# Side-chain swaps in a minibinder against a histidine kinase/HSP90-like ATPase domain protein

The target is a histidine kinase/HSP90-like ATPase domain-containing protein from Bdellovibrionota, and the sequence here may be just one domain of it. The site is a face of β-strands bordered by loops, where small hydrophobic side chains lie among long, charged ones.

Target sequence: MTANELYEECFAQVWPRLKSLFAEKEVVINLAYGKGHDRAVDADLALVHRVMEIVFRCALTQTLRGTEIKLVVGSIDSNFALSIRDHGPGMEEHQYDELYSAQKLRELGVSCKLKSNKFSDFPQDHGTSVRIVFN

Starting minibinder, 71 residues: MIVKTDPDLNDLFEFLYLYLGLSYPPPKGKSWLDEEENTLYIIDDDGKEHKFKIVSKKEVEEGIIEYILDD

Co-folded model of the target and the binder:
């Protein structure tokens, strides 16, 4: 199973629960396929489902109404990887673990890196980015 | 790499920064398009150069450009 096939299978299972919430907030997901998207990956589909729902819900909660969420999927060294960016107010570093459940993700065996731009510092380019690699 | 964006190159660069795990917006002078090579360049925080050659660029819907990039 390639990284893009894995993404599409997981998305098909997650999206029905989220579709109306995204529509209500007027938020769209704009997907890009990064390097390794057409390469075989070894990943637990149930884990990817769970993580995808967590990060989509967090991004939707954080992002402003009417904005676009950017999503990149691919692979790094045969590991499935995704990166997601919202256009929300941003957060302080001490909030990272609480809002994106980074401790829970680490307990599930995924790597999580987060960068955030607060609105007060970046009025045009605020938001939070999360990169997840499934080891 | 396959990206569908609006015609604004900043939207494409935002995707590339997200892909590379770099902070956006970039410092000045750290990203540009070389029109002769048809290649997007990004200099990361460690000074490493990332190149993304535009292999294909076509409008697939009104106002939506599909880029195929080679990195």
């Amino acid at each position: 199973m390639t990284a893009n096939e894995l993404y599409e299978e997981c998305f098909a299972q997650v999206w029905p629960r989220l579709k109306s919430l995204f529509a209500e907030k007027e938020v769209v997901i704009n997907l890009a396929y990064g390097k390794g998207h057409d390469r075989a990956v070894d990943a637990d589909l149930a884990l990817v489902h769970r993580v995808m729902e967590i990060v989509f819900r967090c991004a939707l909660t954080q992002t402003l109404r009417g904005t676009e969420i950017k999503l990149v999927v691919g692979s790094i060294d045969s590991n499935f990887a995704l990166s997601i960016r919202d256009h929300g107010p941003g957060m302080e570093e001490h909030q990272y673990d609480e809002l994106y459940s980074a401790q829970k993700l680490r307990e599930l065996g995924v790597s999580c890196k987060l960068k955030s731009n607060k609105f007060s510092d970046f009025p045009q380019d605020h938001g939070t980015s999360v990169r997840i690699v499934f080891n | 790499m396959i990206v569908k964006t609006d015609p604004d190159l900043n939207d494409l660069f935002e995707f590339l920064y997200l892909y590379l795990g770099l902070s956006y917006p970039p410092p000045k002078g750290k990203s540009w398009l070389d029109e002769e090579e048809n290649t997007l360049y990004i200099i990361d925080d460690d000074g490493k150069e990332h190149k993304f050659k535009i292999v294909s660029k076509k409008e697939v819907e009104e106002g939506i450009i599909e880029y195929i990039l080679d990195d």

All structures and outcomes here are computed predictions, with no experiment behind them.

The binder's first strand pairs with the backbone of target Tyr33. Its first helix lays Glu14, Phe15, Leu18 and Tyr19 across the region around target Lys70, Val72 and Arg85, and the following loop reaches target Asn117, Phe122 and Asp125. Each mutant is made from, and compared with, the best design so far, called the template.

## L18F

Binder Leu18, in the first helix, nestles against target Lys70, Val72, Ser83, Ile84 and Arg85. The predicted binding outcome for L18F, relative to the template, is a large loss. No reliable pose emerges, so I can only suggest that the ring fits this hollow poorly.

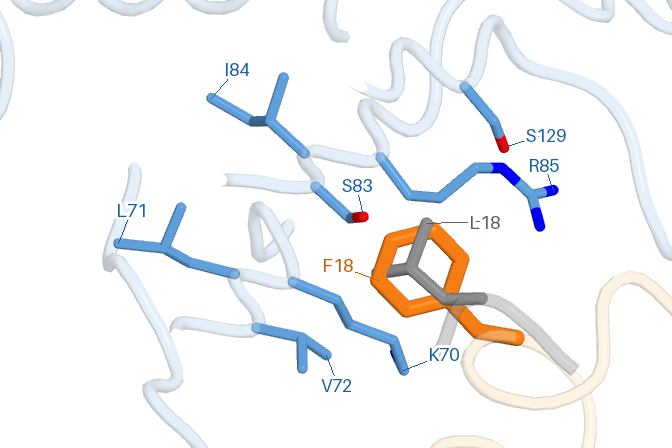
L18F, with the old side chain gray, the new one orange, and target residues including Lys70, Val72 and Arg85 blue. Only one of the repeated predictions is pictured each time, with dashes for its possible hydrogen bonds; only those that persist from model to model count as bonds in the text.

## S23E

Binder Ser23, in the loop, only grazes target Lys115. There is reason to expect that S23E makes binding much weaker. A glutamate near a lysine looks attractive, but the mutant cannot be placed with confidence, and no contacts explain the drop.

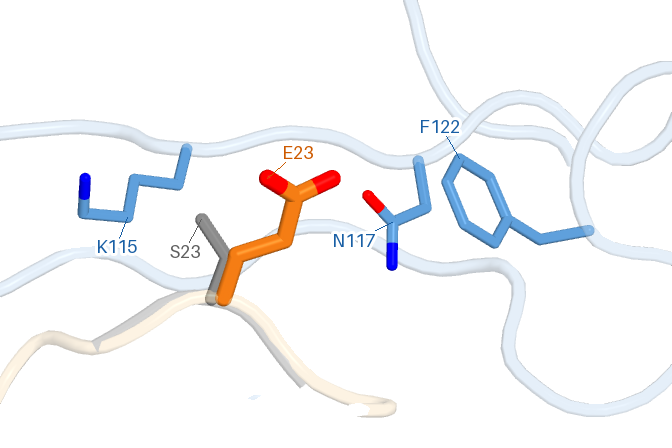
S23E laid onto the template's pose, near target Lys115, Asn117 and Phe122.

## L18M

This swap puts methionine where binder Leu18 sits between target Lys70, Val72 and Arg85. Predicted binding strength for L18M is far lower than for the template. The binding mode becomes uncertain; perhaps a flexible, unbranched chain cannot reproduce leucine's shape.

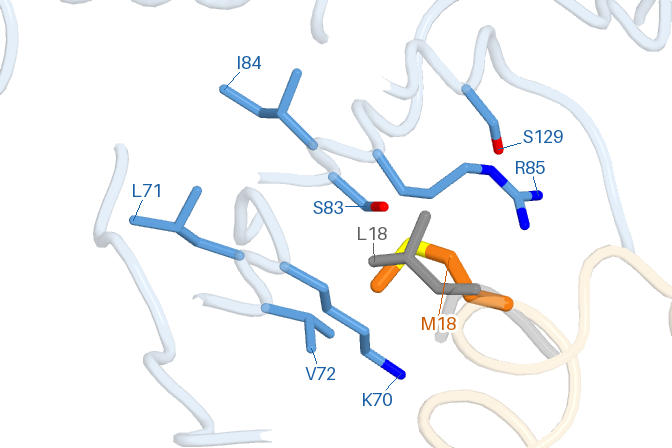
L18M among target residues including Lys70, Val72, Ser83 and Arg85.

## F15W

Phe15, on the binder's helix, covers target Asn30, Ala32, Lys70 and Val72. If F15W is made, the binder is expected to bind better. Tryptophan keeps those partners and adds target Leu31 and Leu71, so its broader ring probably covers the strands more fully. Binder Ile2 also settles against target Tyr33, while binder Lys4 loses its backbone hydrogen bond to target Asn30. This mutant becomes the template.

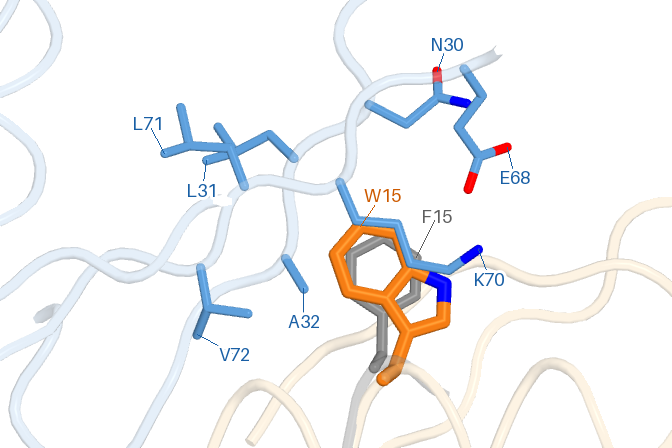
F15W against target Asn30, Leu31, Ala32, Lys70, Leu71 and Val72.

## M1P

Met1 begins the binder's first strand and rests on target Gly34. Against the template, the computed outcome for M1P is a large loss of binding. There is no dependable pose to inspect, but proline may lack the reach of methionine's long nonpolar chain.

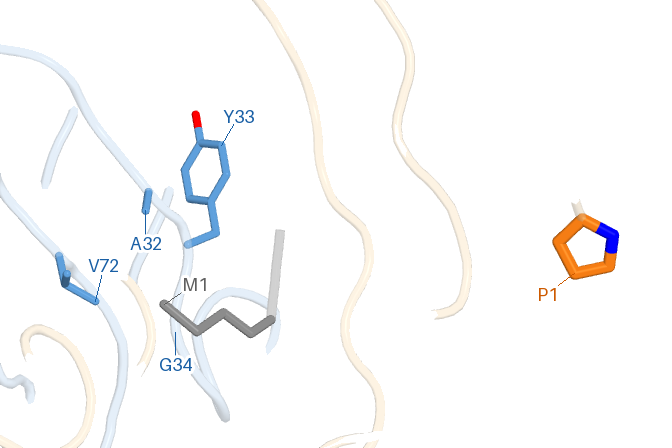
M1P laid onto the template's pose, by target Ala32, Tyr33, Gly34 and Val72.

## L22W

Leu22, in the binder's loop, just brushes target Lys115. We can expect L22W to weaken binding greatly. Tryptophan only skims target Lys115 and Ser129. Binder Tyr19 and Ser23 gain contacts with target Arg131 and Lys115 respectively, but binder Glu14 loses its hydrogen bond to target His87. The bulk may disturb the neighbouring interface.

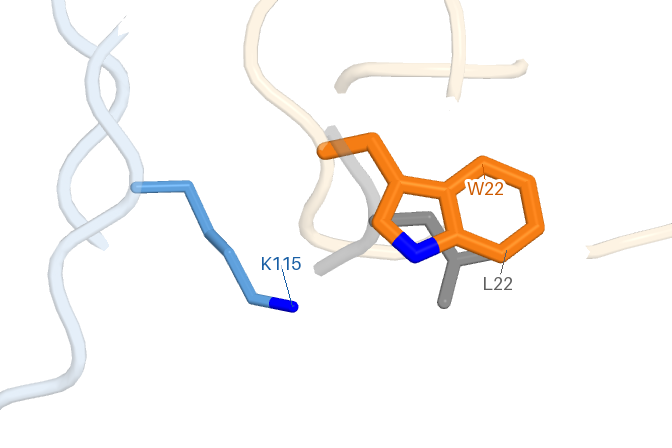
L22W beside target Lys115.

## M1Q

Here glutamine replaces binder Met1, the strand residue lying over target Gly34. Modelled binding for M1Q seems far weaker than for the template. As with proline, no trustworthy pose results. Glutamine is nearly as long as methionine, which suggests that nonpolar character matters too.

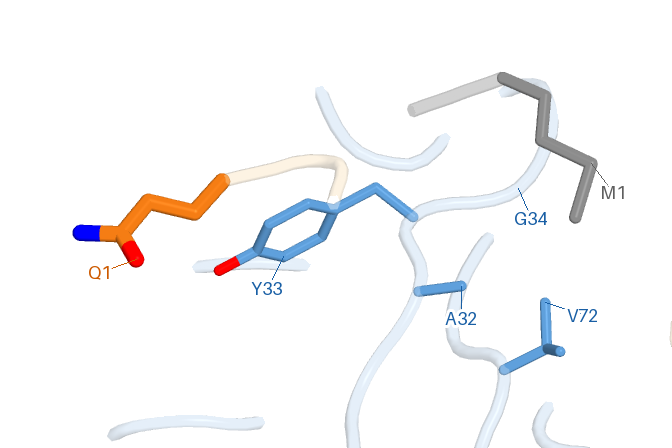
M1Q laid onto the template's pose, by target Ala32, Tyr33, Gly34 and Val72.

## Y19F

Tyr19, on the binder's helix, leans on target Gly34, Lys35 and Val72. With Y19F, the binder is predicted to bind much worse. The ring keeps the same partners without its hydroxyl, and binder Gly21 even gains a backbone hydrogen bond to target Lys115. The contacts do not explain this result.

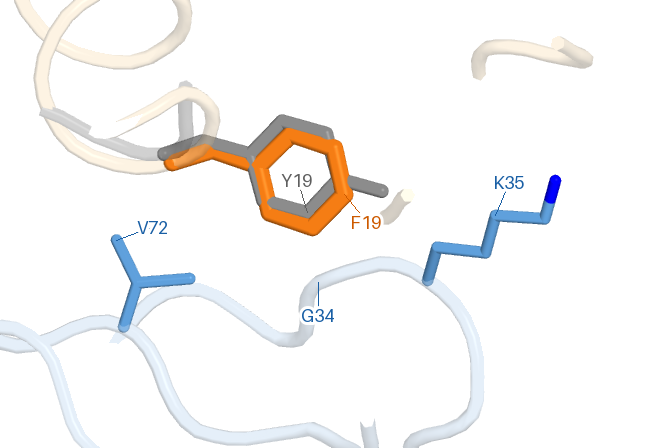
Y19F next to target Gly34, Lys35 and Val72.

## I2E

Binder Ile2 pairs backbone to backbone with target Tyr33 and also packs against it. The predicted outcome for I2E is a wash, and the template stays. Glutamate gives up the packing but keeps the hydrogen bond, and binder Glu14 now lies near the like charges of target Glu68 and Asp125. The backbone probably does most of the work at this strand position.

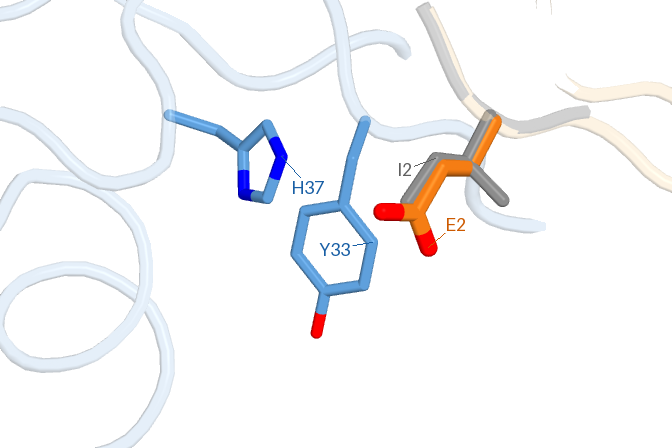
I2E beside target Tyr33 and His37.

## L22I

This swap moves the branch point of binder Leu22, the loop residue at the fringe of target Lys115. There is reason to expect that L22I makes binding weaker. Isoleucine's own contact stays marginal. Binder Tyr24 moves against target Arg85, while binder Glu14 loses its packing and salt bridge there and its hydrogen bond to target His87. The cost therefore looks indirect.

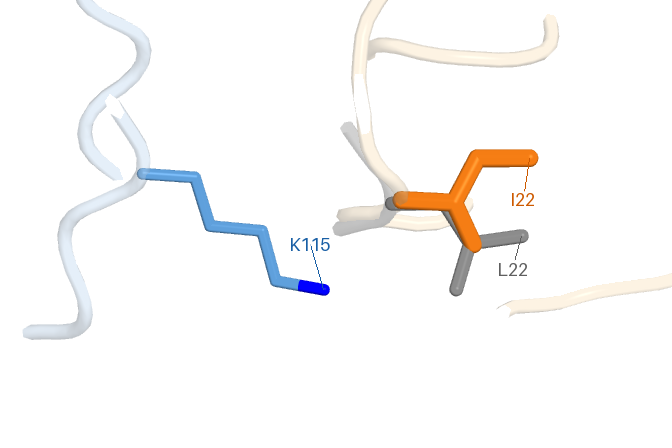
L22I near target Lys115.

## D71N

Asp71, the binder's last residue, lies against target Lys35. Computed binding strength for D71N seems level with the template, which is retained. Asparagine keeps the packing and adds a backbone hydrogen bond to that lysine, while binder Tyr19 loses touch with it. The changes may cancel.

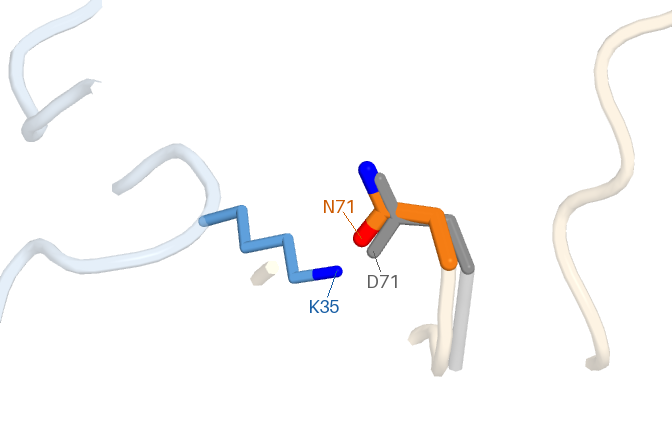
D71N beside target Lys35.

## L18I

Isoleucine now takes the place of binder Leu18, which meets target Lys70, Val72, Ser83, Ile84 and Arg85. If L18I is made, binding is predicted to be much worse. Isoleucine gains a backbone hydrogen bond to target Ser83 but misses Val72 and Ile84. Binder Asp11 loses its salt bridge to target Lys70, although binder Asp45 finds one with target Lys115. Branching next to the backbone probably leaves the hollow poorly filled.

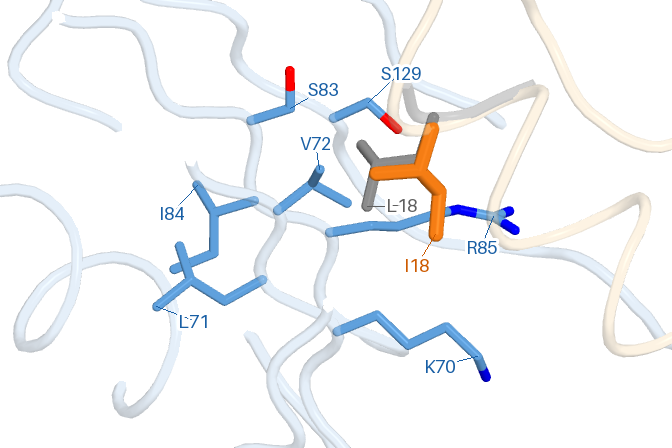
L18I among target Lys70, Val72, Ser83, Ile84 and Arg85.

## L22V

Valine shortens binder Leu22, whose contact with target Lys115 is faint. The modelled binding outcome for L22V is a loss. Valine hardly reaches the lysine either. Binder Tyr24 and Asp45 pick up target Arg85 and Lys115 respectively, but binder Glu14 loses its packing on target Lys70 and Arg85 and its hydrogen bond to His87. Again, the loop seems to influence how the helix sits.

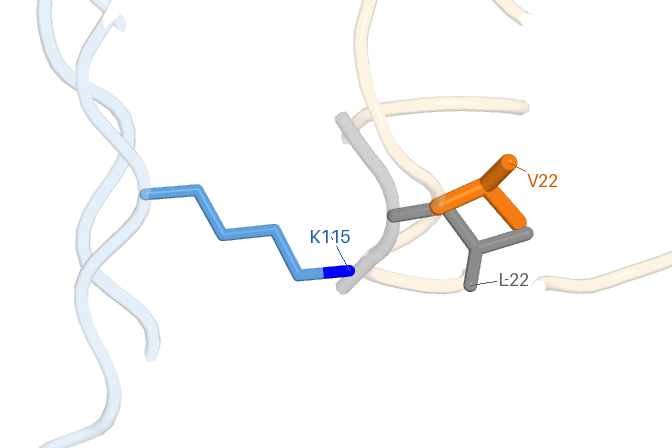
L22V next to target Lys115.

## Y19A

Alanine removes the ring of binder Tyr19, which lies against target Gly34, Lys35 and Val72. We can expect Y19A to make binding stronger. Alanine still touches target Val72 and gains a backbone hydrogen bond to target Arg131, while binder Leu18 gains one to target Ser83. A small residue may let the helix settle closer, which phenylalanine would not. The template now carries F15W+Y19A.

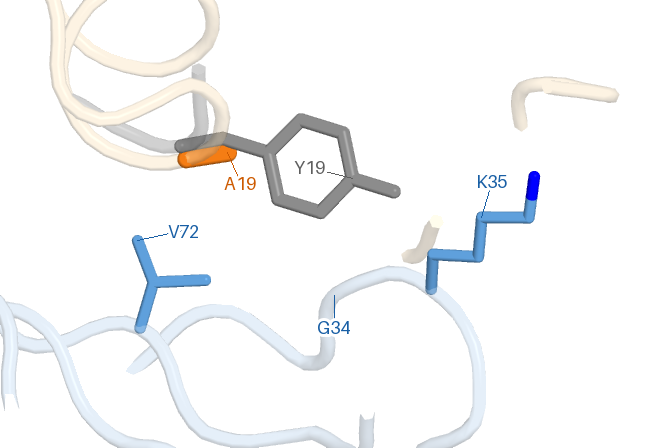
Y19A by target Gly34, Lys35 and Val72.

## L18F on the F15W+Y19A template

Binder Leu18 now hydrogen-bonds through the backbone to target Ser83, besides filling its usual hollow. Predicted binding for L18F is far weaker than for this template. Phenylalanine touches the same residues but loses that bond. Binder Met1, Val3 and Glu14 lose packing contacts, while binder Ile2, Gly21 and Tyr24 gain contacts at the edges. The ring probably levers the binder out of position.

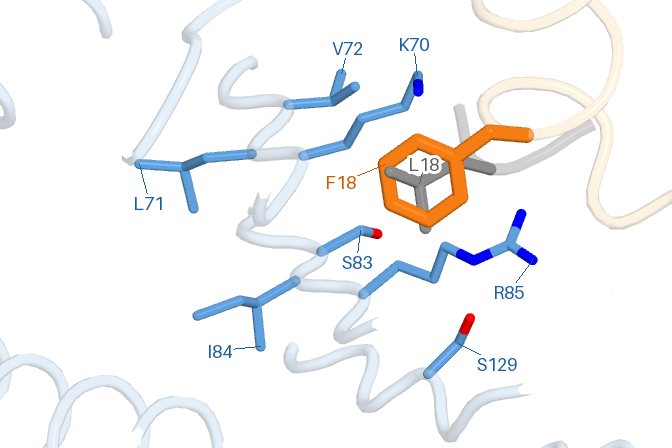
L18F amid target Lys70, Val72, Ser83, Ile84 and Arg85.

## D11N

Binder Asp11, on the helix, began with a salt bridge to target Lys70 but scarcely meets it in this template. With D11N, the binder is expected to bind better. Asparagine hydrogen-bonds to that lysine, though binder Trp15 slips off target Leu71. Target Glu68 lay near the aspartate in the starting design, so a neutral amide may engage the lysine without repulsion. The swap joins the template.

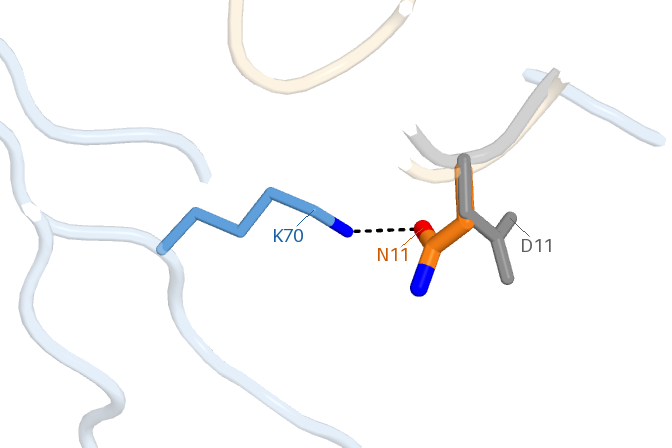
D11N beside target Lys70.

## L22F

Phenylalanine replaces binder Leu22, still in glancing contact with target Lys115. The predicted outcome for L22F is a loss of binding. The ring finds no steady partner on the target, although binder Asp45 gains a salt bridge to target Lys115. The contacts explain little; leucine may help shape the binder's own loop.

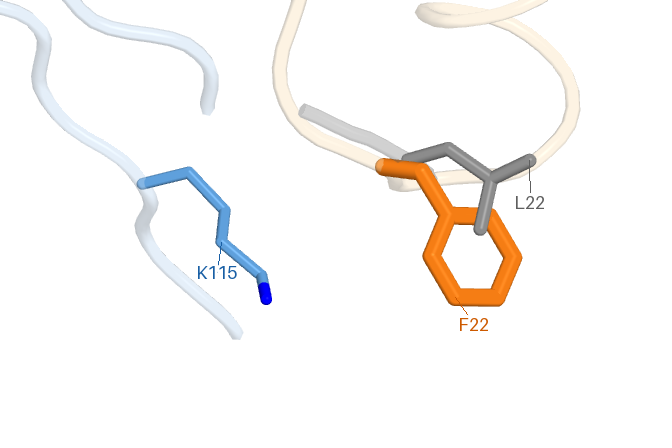
L22F near target Lys115.

## P25S

Pro25, in the binder's loop, sits against target Phe122 and Asp125. There is reason to expect that P25S weakens binding. Serine trades that packing for a backbone hydrogen bond to target Asp125, and binder Tyr24 exchanges its hydrogen bond to target Asn117 for packing. Proline likely supplies both a nonpolar surface and stiffness.

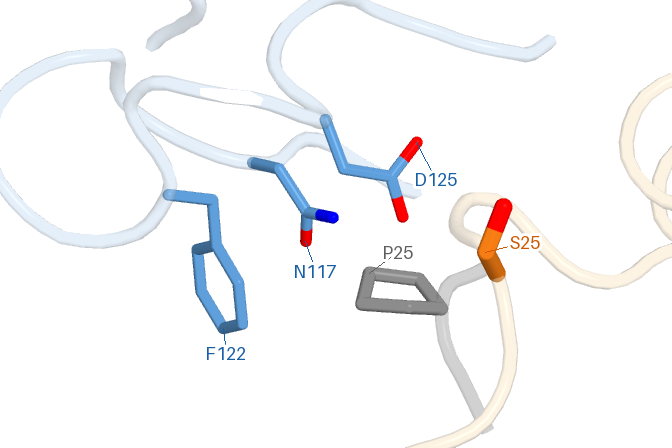
P25S by target Asn117, Phe122 and Asp125.

## V3T

Val3, in the binder's first strand, rests on target Ala32. Computed binding strength for V3T is far lower than for the template. No convincing pose is found. Threonine has nearly valine's shape, so the likely cost is a hydroxyl placed in a nonpolar contact.

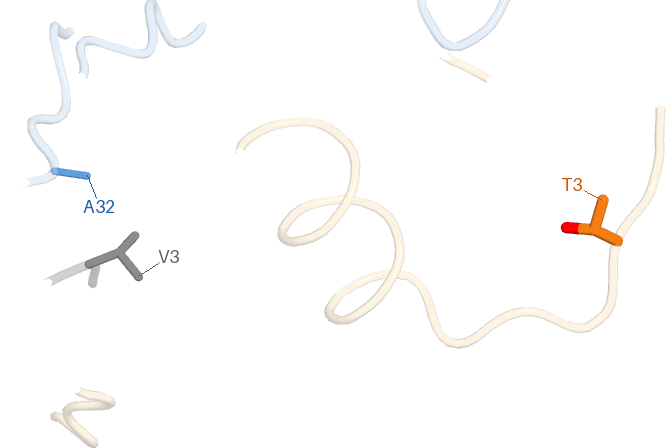
V3T laid onto the template's pose, beside target Ala32.

## F15W+Y19A+D11N and what the target wants

The best design carries F15W+Y19A+D11N. It is predicted to bind far better than the starting design, and its interface is modelled with confidence.

Final sequence: MIVKTDPDLNNLFEWLYLALGLSYPPPKGKSWLDEEENTLYIIDDDGKEHKFKIVSKKEVEEGIIEYILDD

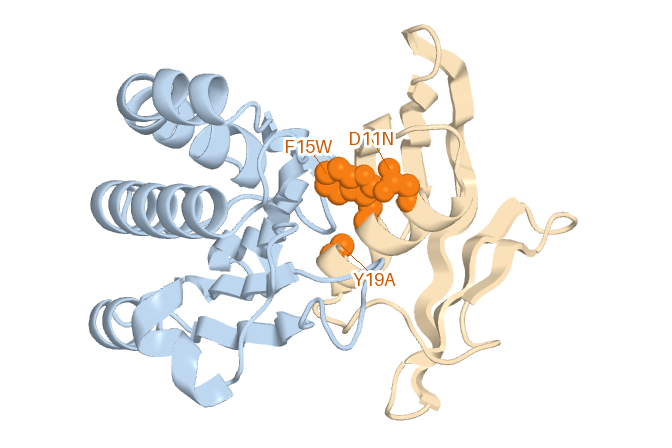
The final complex, with the target pale blue, the binder pale orange, and the side chains changed by F15W+Y19A+D11N as orange spheres.

The predictions favor a binder helix whose side chains are closely matched in size to the target's strands. Position 15 prefers broad tryptophan to phenylalanine. Position 18 wants leucine, with phenylalanine, methionine and isoleucine all faring far worse, and position 19 does best with small alanine. On the polar side, neutral Asn11 is favored next to target Lys70. Binder Glu14 bridges target Lys70 and Arg85 and hydrogen-bonds to His87; it is never swapped, but several poorer mutants erode its contacts.

Along the binder's first strand, the models favor backbone pairing with target Tyr33, flanked by nonpolar Met1 and Val3. Avoid polar replacements at either flank, and proline at position 1. In the binder's loop, they favor Pro25 against target Phe122, and Leu22 over every replacement tried, although it hardly meets the target. Only binder positions 2 and 71 take their swaps with little predicted change, so a light contact alone does not make a residue safe to replace.